# Side-chain choices in a minibinder against NusG

The target was the Bacillota transcription termination/antitermination protein NusG: MSDTAKWYVVHTYSGYENKVATNLEKMVENRRLQDLIEEIIIPTEKVIEVKDNKRKEIERKVFPGYVLVKMTMTDESWYVVRNTRGVTGFVGTTTKPIPLTQEEVDRLGVETREIIIDYVVGDNVKIVGGPLAGFVGTVEEIDKEKQKVKVKVSMFGRETTAELEVGEATPL

The starting design was a 69-residue minibinder: DEAFHARVMILHGILVRQMMRELAGRGPPSDEQLLRHYRKIMRENRVPAELQVMLDREMRKWIRRMRNQ

The predicted pose of the binder on its target:
């Protein structure tokens, strides 16, 4: 069990995202679980639509069939989410759901945070986000304009160069 | 569609992390074993068919990057 809140991806039937969010909010309120299930968000993007020679900004769902939930994972909070009507399950689980990394959260814009690059070329870094989380590597290149870093990683007994977001690496 | 691709990349990250957790402590898998396991994970997470094609493509790119320099 985790004793800190993290963001999880919850799968819903397509088209049920708003209903699930509403129902889950009601269950959280009724069971007084606000300390465990803190935020429920349907990620959207802003798109400019041109119609009848007018420009208007509309929001589209970024993840049809998914809802993001900031929660502390316990048996109780897990159960409430799983038993919300329209939820089919958490992404990344047969035993424990896989939370989003902070870098993925930042990319989705559900929280605001400034990313600080606290390493330089040649530093040893731990990968803390993305598909290579948990690996250690050496910084080969930093592209501050694109916010990317190239890291040499030993994987399955072989060295390879991986390109990461700068927030997915932290110095050792 | 850039927005669609961004969604694919976030899901890909989650699914690869699940794969790596599930394969931890095993000997080095072949490329085909990695892809087969990834596809199993896509089915378990009820990934919609339209996303499965794109995720399979991203997983093949991931394997090539990890194996080839």
């Amino acid at each position: 069990m985790s004793d800190t809140a993290k963001w999880y991806v919850v799968h819903t039937y397509s088209g049920y995202e708003n209903k699930v969010a509403t129902n889950l909010e009601k269950m959280v309120e009724n069971r007084r679980l606000q300390d465990l299930i803190e935020e429920i968000i349907i990620p959207t993007e802003k798109v400019i639509e041109v119609k009848d020679n007018k420009r208007k900004e509309i929001e589209r769902k970024v993840f049809p069939g998914y809802v993001l939930v900031k929660m502390t994972m316990t048996d109780e909070s897990w159960y409430v989410v799983r038993n919300t009507r329209g939820v089919t399950g958490f992404v990344g689980t047969t035993t424990k759901p896989i939370p989003l990394t902070q870098e993925e959260v930042d990319r989705l814009g559900v929280e605001t945070r400034e990313i600080i690059i606290d390493y330089v070329v040649g530093d040893n870094v731990k990968i803390v986000g993305g598909p290579l989380a948990g690996f250690v590597g050496t910084v080969e290149e930093i592209d501050k304009e694109k916010q990317k870093v190239k890291v040499k990683v030993s994987m399955f007994g072989r060295e390879t160069t991986a390109e990461l977001e700068v927030g997915e690496a932290t110095p050792l | 569609d850039e927005a669609f691709h961004a969604r694919v990349m976030i899901l890909h990250g989650i699914l690869v992390r699940q794969m790596m957790r599930e394969l931890a402590g095993r000997g080095p898998p072949s490329d085909e074993q990695l892809l087969r396991h990834y596809r199993k994970i896509m089915r378990e997470n009820r990934v919609p068919a339209e996303l499965q094609v794109m995720l399979d493509r991203e997983m093949r790119k991931w394997i090539r990057r990890m194996r080839n320099q």

The site on NusG combined a nonpolar surface, including V9, F63, Y66, V91, I98 and L100, with a helix bearing E104, R107 and L108. The binder laid its first helix across this surface, while its second helix and the following loop met the target around H11 and G92. All structures and binding outcomes here were computed, and none was measured.

Each candidate was made from the best design so far, the incumbent, and compared with it. Substitutions always refer to the binder.

## The face of helix 1

As a result of R7F+I10V, predicted affinity rose greatly. Binder R7 had rested against target V62, F63 and P64, whereas F7 lay against F63, Y66 and L108. Binder position 10 left target F63, kept L108 and picked up L100 and E104. An aromatic ring plausibly suited these nonpolar neighbours better than a charged group, although the credit could not be divided between the substitutions. Both were carried forward.

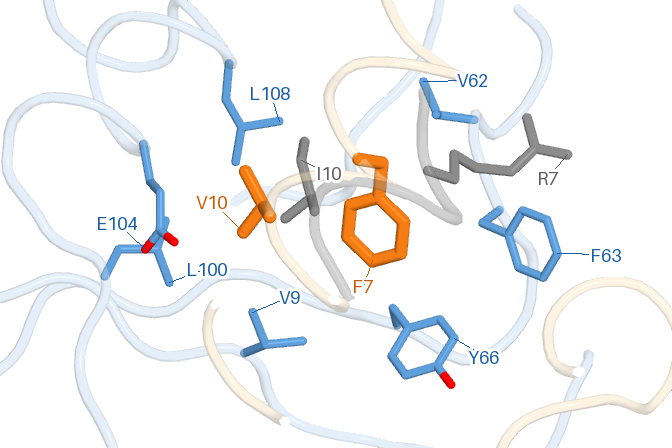
R7F+I10V near target F63, Y66, L100 and L108, with old side chains gray, new ones orange and target residues blue. The close-ups each come from a single predicted structure, whose polar contacts are dashed; the text follows the consensus of the predictions, so the two can differ.

With R17K, the binder was predicted to bind worse. Lysine preserved the packing against target I98 and the salt bridge to E104, but lost the hydrogen bond to the P99 backbone. Charge alone seemed insufficient: arginine's branched tip can engage several partners at once. The incumbent stayed.

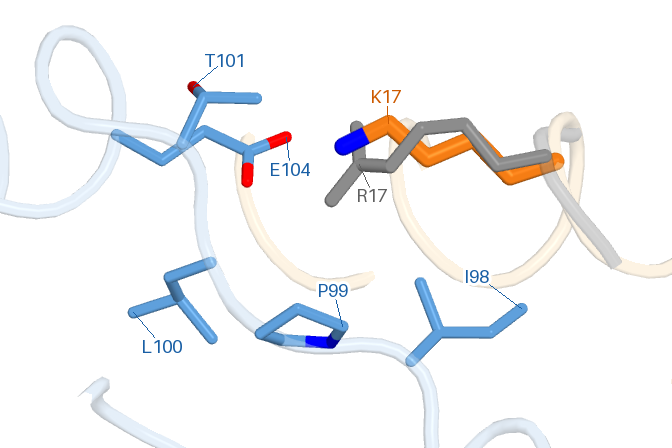
R17K beside target I98, P99 and E104.

The F7Y+G13F candidate was dropped, as its modelled binding was weaker. The binder adopted a different pose, in which Y7 had no stable partner and F13 occupied target F63 and Y66. Binder G13 had only grazed target E104. Either the added hydroxyl or the new bulk could have prompted the rearrangement.

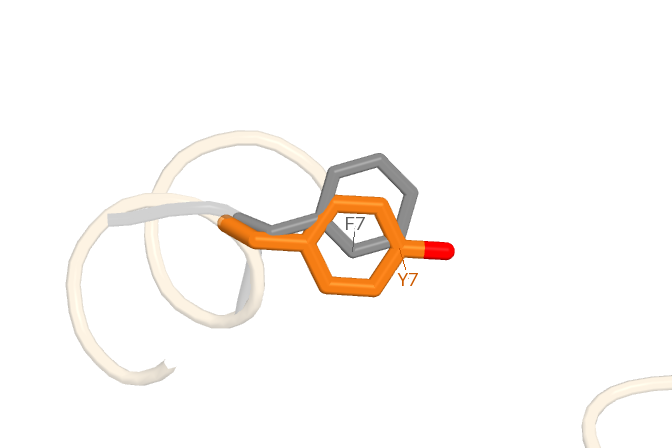
F7Y, with the old binder laid onto the new pose and no target residue close enough to draw.

Here F7I+M9D lowered predicted binding. Binder D9 kept methionine's contact with target R107 and added a salt bridge to it. Binder I7, however, touched target V62 and F63 without reaching Y66 or L108. The lost packing may have outweighed the new charge pair, though D9 was never tested alone. Neither substitution was kept.

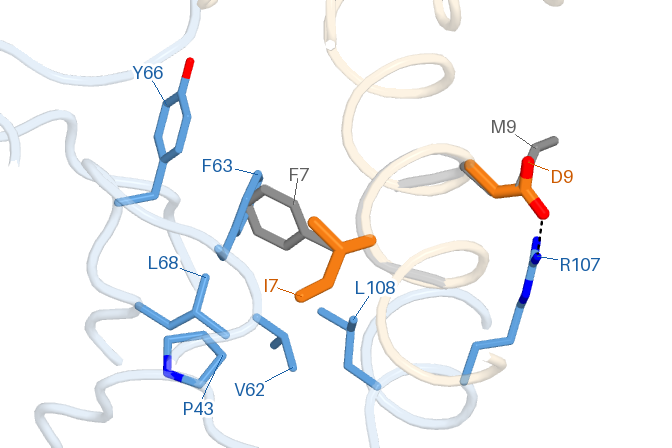
F7I+M9D among target V62, F63, Y66, R107 and L108.

## Helix 2 and the edges of the site

Carrying N45I, the binder was expected to bind far worse than the incumbent. Asparagine, in helix 2, had packed against target V91 and hydrogen-bonded to the G92 backbone. Isoleucine's side chain could form no such bond and only skimmed the surface. Exposed backbone needs a polar partner, which probably explained the loss, and N45 was retained.

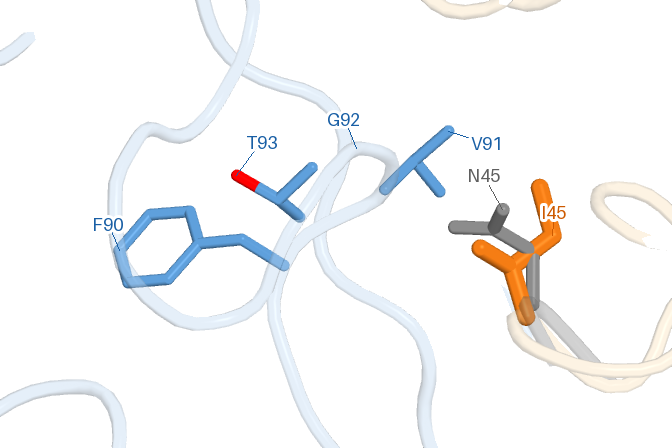
N45I next to target V91 and G92.

For D1Y, the predicted outcome was a loss of affinity. The binder's first residue went from brushing target E45 to bonding with it through its own backbone, while binder A3 lost contact with target V62. These small shifts did not clearly explain the result. D1 stayed.

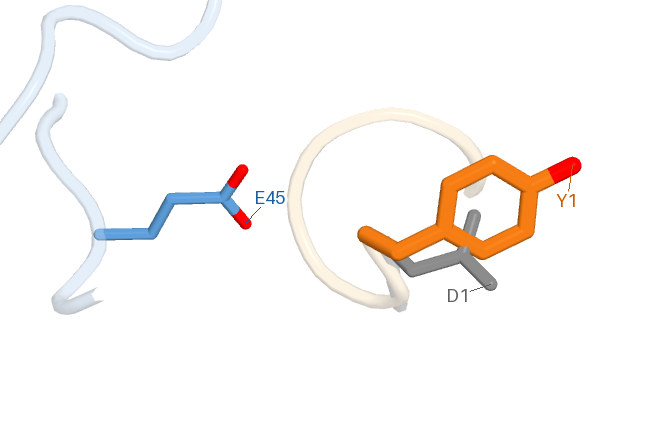
D1Y beside target E45.

As a result of G13H, computed affinity fell, and the candidate was set aside. Glycine had scarcely touched target E104, and histidine made only glancing contact with E104 and R107. The larger side chain apparently gained nothing useful, but the contacts showed no definite cause for the decline.

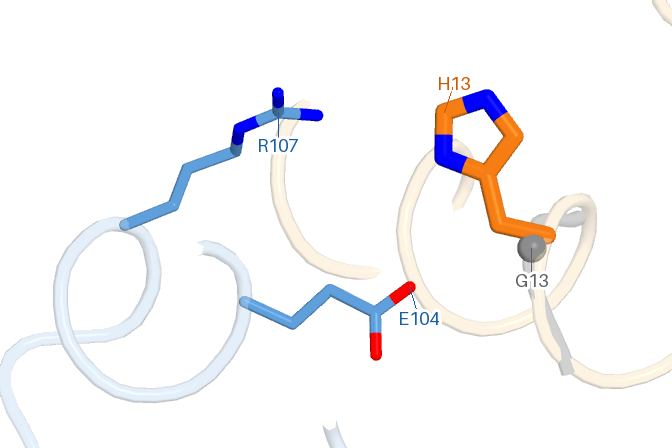
G13H near target E104 and R107.

## The middle of helix 1

With I14W, the binder was predicted to bind far worse. Isoleucine had nestled among target V9, V91 and I98, whereas the tryptophan candidate could not be placed reliably on NusG. The indole was probably too large for this hydrophobic niche, and I14 remained.

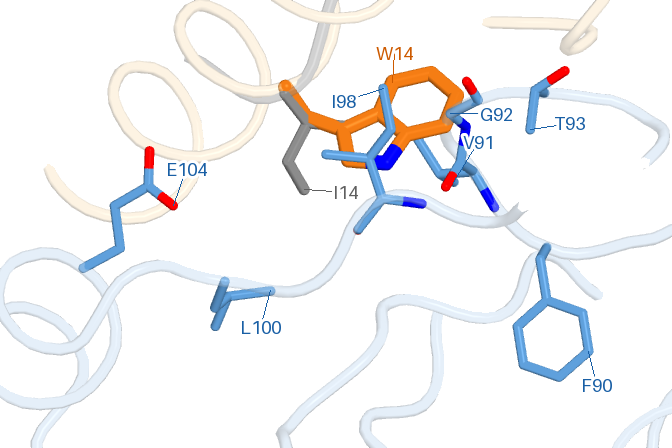
I14W laid onto the earlier design's pose, near target V91, I98 and L100.

The R17G candidate was rejected, with a large fall in predicted affinity. It removed the side chain that had engaged target I98, P99 and E104, and no trustworthy bound arrangement emerged. Glycine also tends to destabilize helices, so both lost contacts and added flexibility could have contributed.

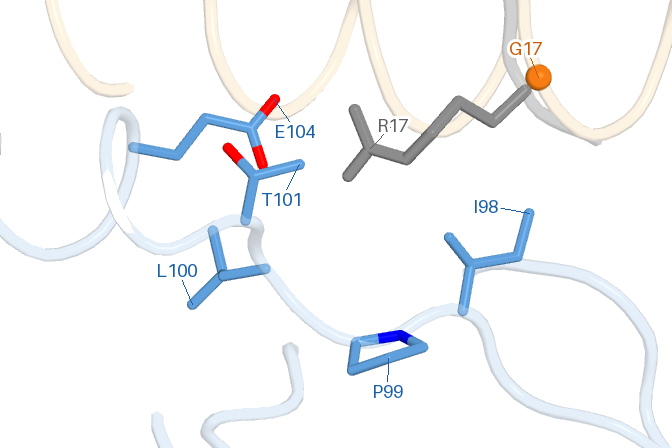
R17G with target I98, P99 and E104.

## Around target F63 and Y66

Here F4Y+L51D kept predicted binding about steady. Binder position 4 still lay against target F63. In helix 3, position 51 kept target F63 but lost Y66. Elsewhere, binder F7 gained target P43 and binder L11 gained target F63, perhaps in compensation. Lacking an advantage, the pair was not carried forward.

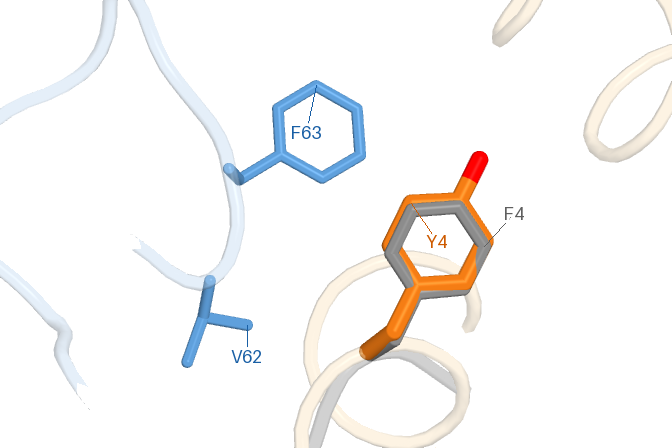
F4Y beside target V62 and F63.

Carrying F7V, the binder was modelled as binding worse than the incumbent. Valine, like isoleucine earlier, touched target V62 and F63 but gave up Y66 and L108. This single substitution strengthened the inference that phenylalanine's reach across the patch mattered, and F7 was kept.

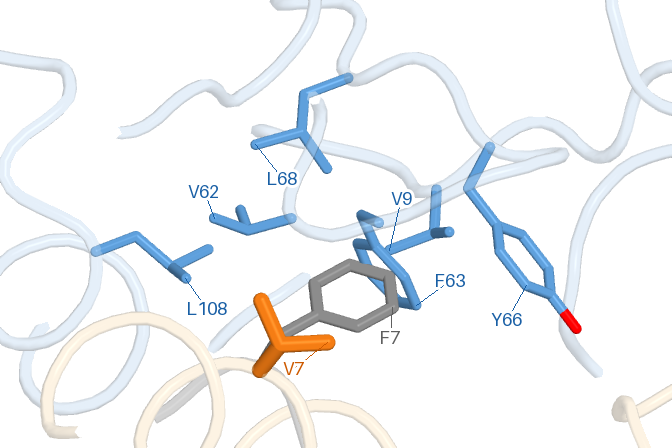
F7V among target V62, F63, Y66 and L108.

For F4Y alone, the prediction was essentially unchanged affinity. Tyrosine maintained the contact with target F63 and also met V62. Its hydroxyl seemed to be tolerated without being useful, so the incumbent stood.

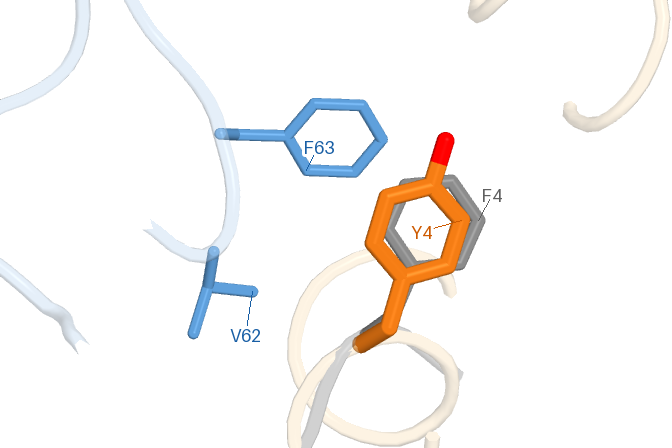
F4Y alone, with target V62 and F63.

As a result of V47M, predicted affinity improved. This residue, in the loop after helix 2, remained peripheral: valine had brushed target Y66, and methionine brushed Y66 and V91. Elsewhere, binder L11 gained target V9 and binder R21 gained target T94, while binder R46 lost target T88. The benefit may have come indirectly, through a small adjustment in fit. This candidate became the incumbent.

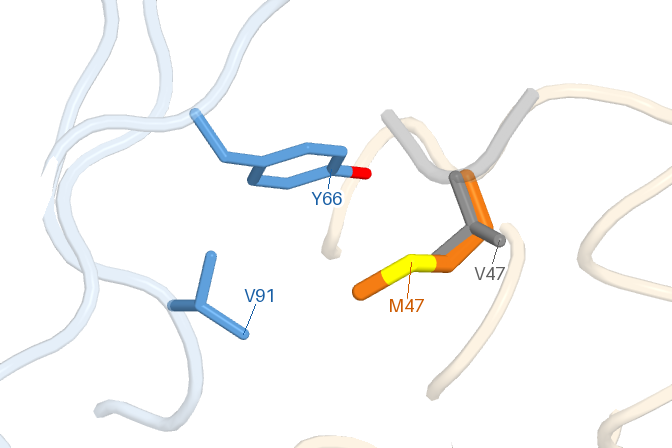
V47M near target Y66 and V91.

With F4L added, the binder was expected to bind better still. Leucine touched target V62 and F63, just as phenylalanine had in the incumbent. Nearby, binder A3 gained target E45 and binder F7 gained target V62. The smaller side chain may have let the start of helix 1 settle more snugly. F4L was carried forward.

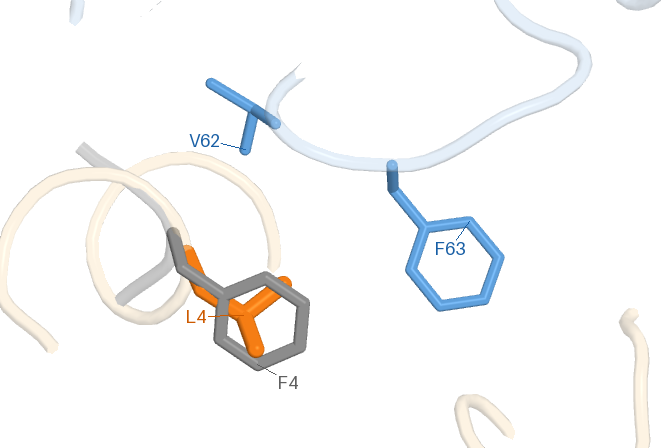
F4L against target V62 and F63.

## Beside target P99 and E104

The R17A candidate was discarded, its computed binding being far weaker. Alanine still touched target I98 but lost both the P99 backbone hydrogen bond and the E104 salt bridge. Because alanine favors helices, this result pointed to arginine's polar contacts more directly than glycine had.

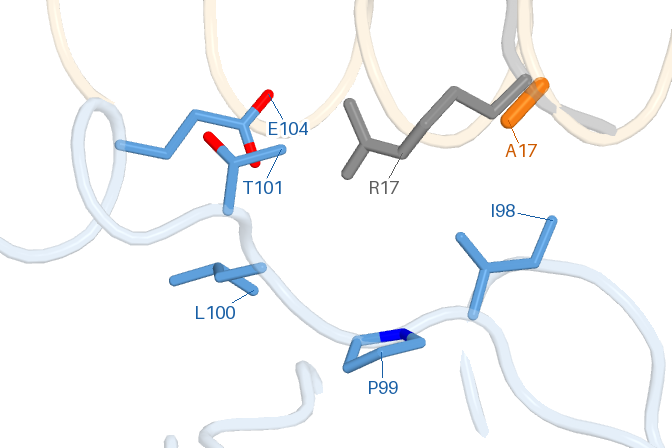
R17A beside target I98, P99 and E104.

## The interface as a whole

The best design carried F4L+R7F+I10V+V47M. It had a confidently modelled interface and was predicted to bind far better than the start.

Its sequence was: DEALHAFVMVLHGILVRQMMRELAGRGPPSDEQLLRHYRKIMRENRMPAELQVMLDREMRKWIRRMRNQ

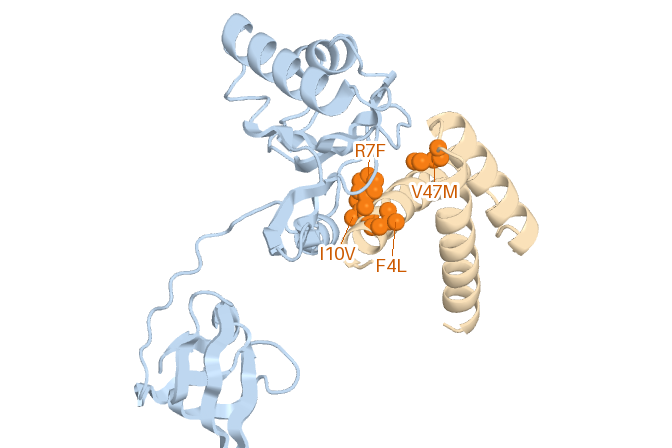
The whole final complex, with the target pale blue, the binder pale orange and side chains that differ from the start as orange spheres.

The predictions favored a binder whose first helix presented well-sized nonpolar side chains: phenylalanine at position 7 to span target F63, Y66 and L108, isoleucine at 14 for target V9, V91 and I98, and leucine rather than an aromatic ring at 4. Methionine was preferred to valine at binder position 47. Valine at 10 fitted the best design, but its own contribution was never isolated.

They also favored two polar anchors on the binder: R17, joining the target's P99 backbone and E104, and N45, bonding to the target's G92 backbone. The changes most clearly to avoid were removing either anchor and placing tryptophan at 14. Lysine at 17, smaller branched residues at 7, bulk at 13 and tyrosine at 1 also accompanied weaker predicted binding.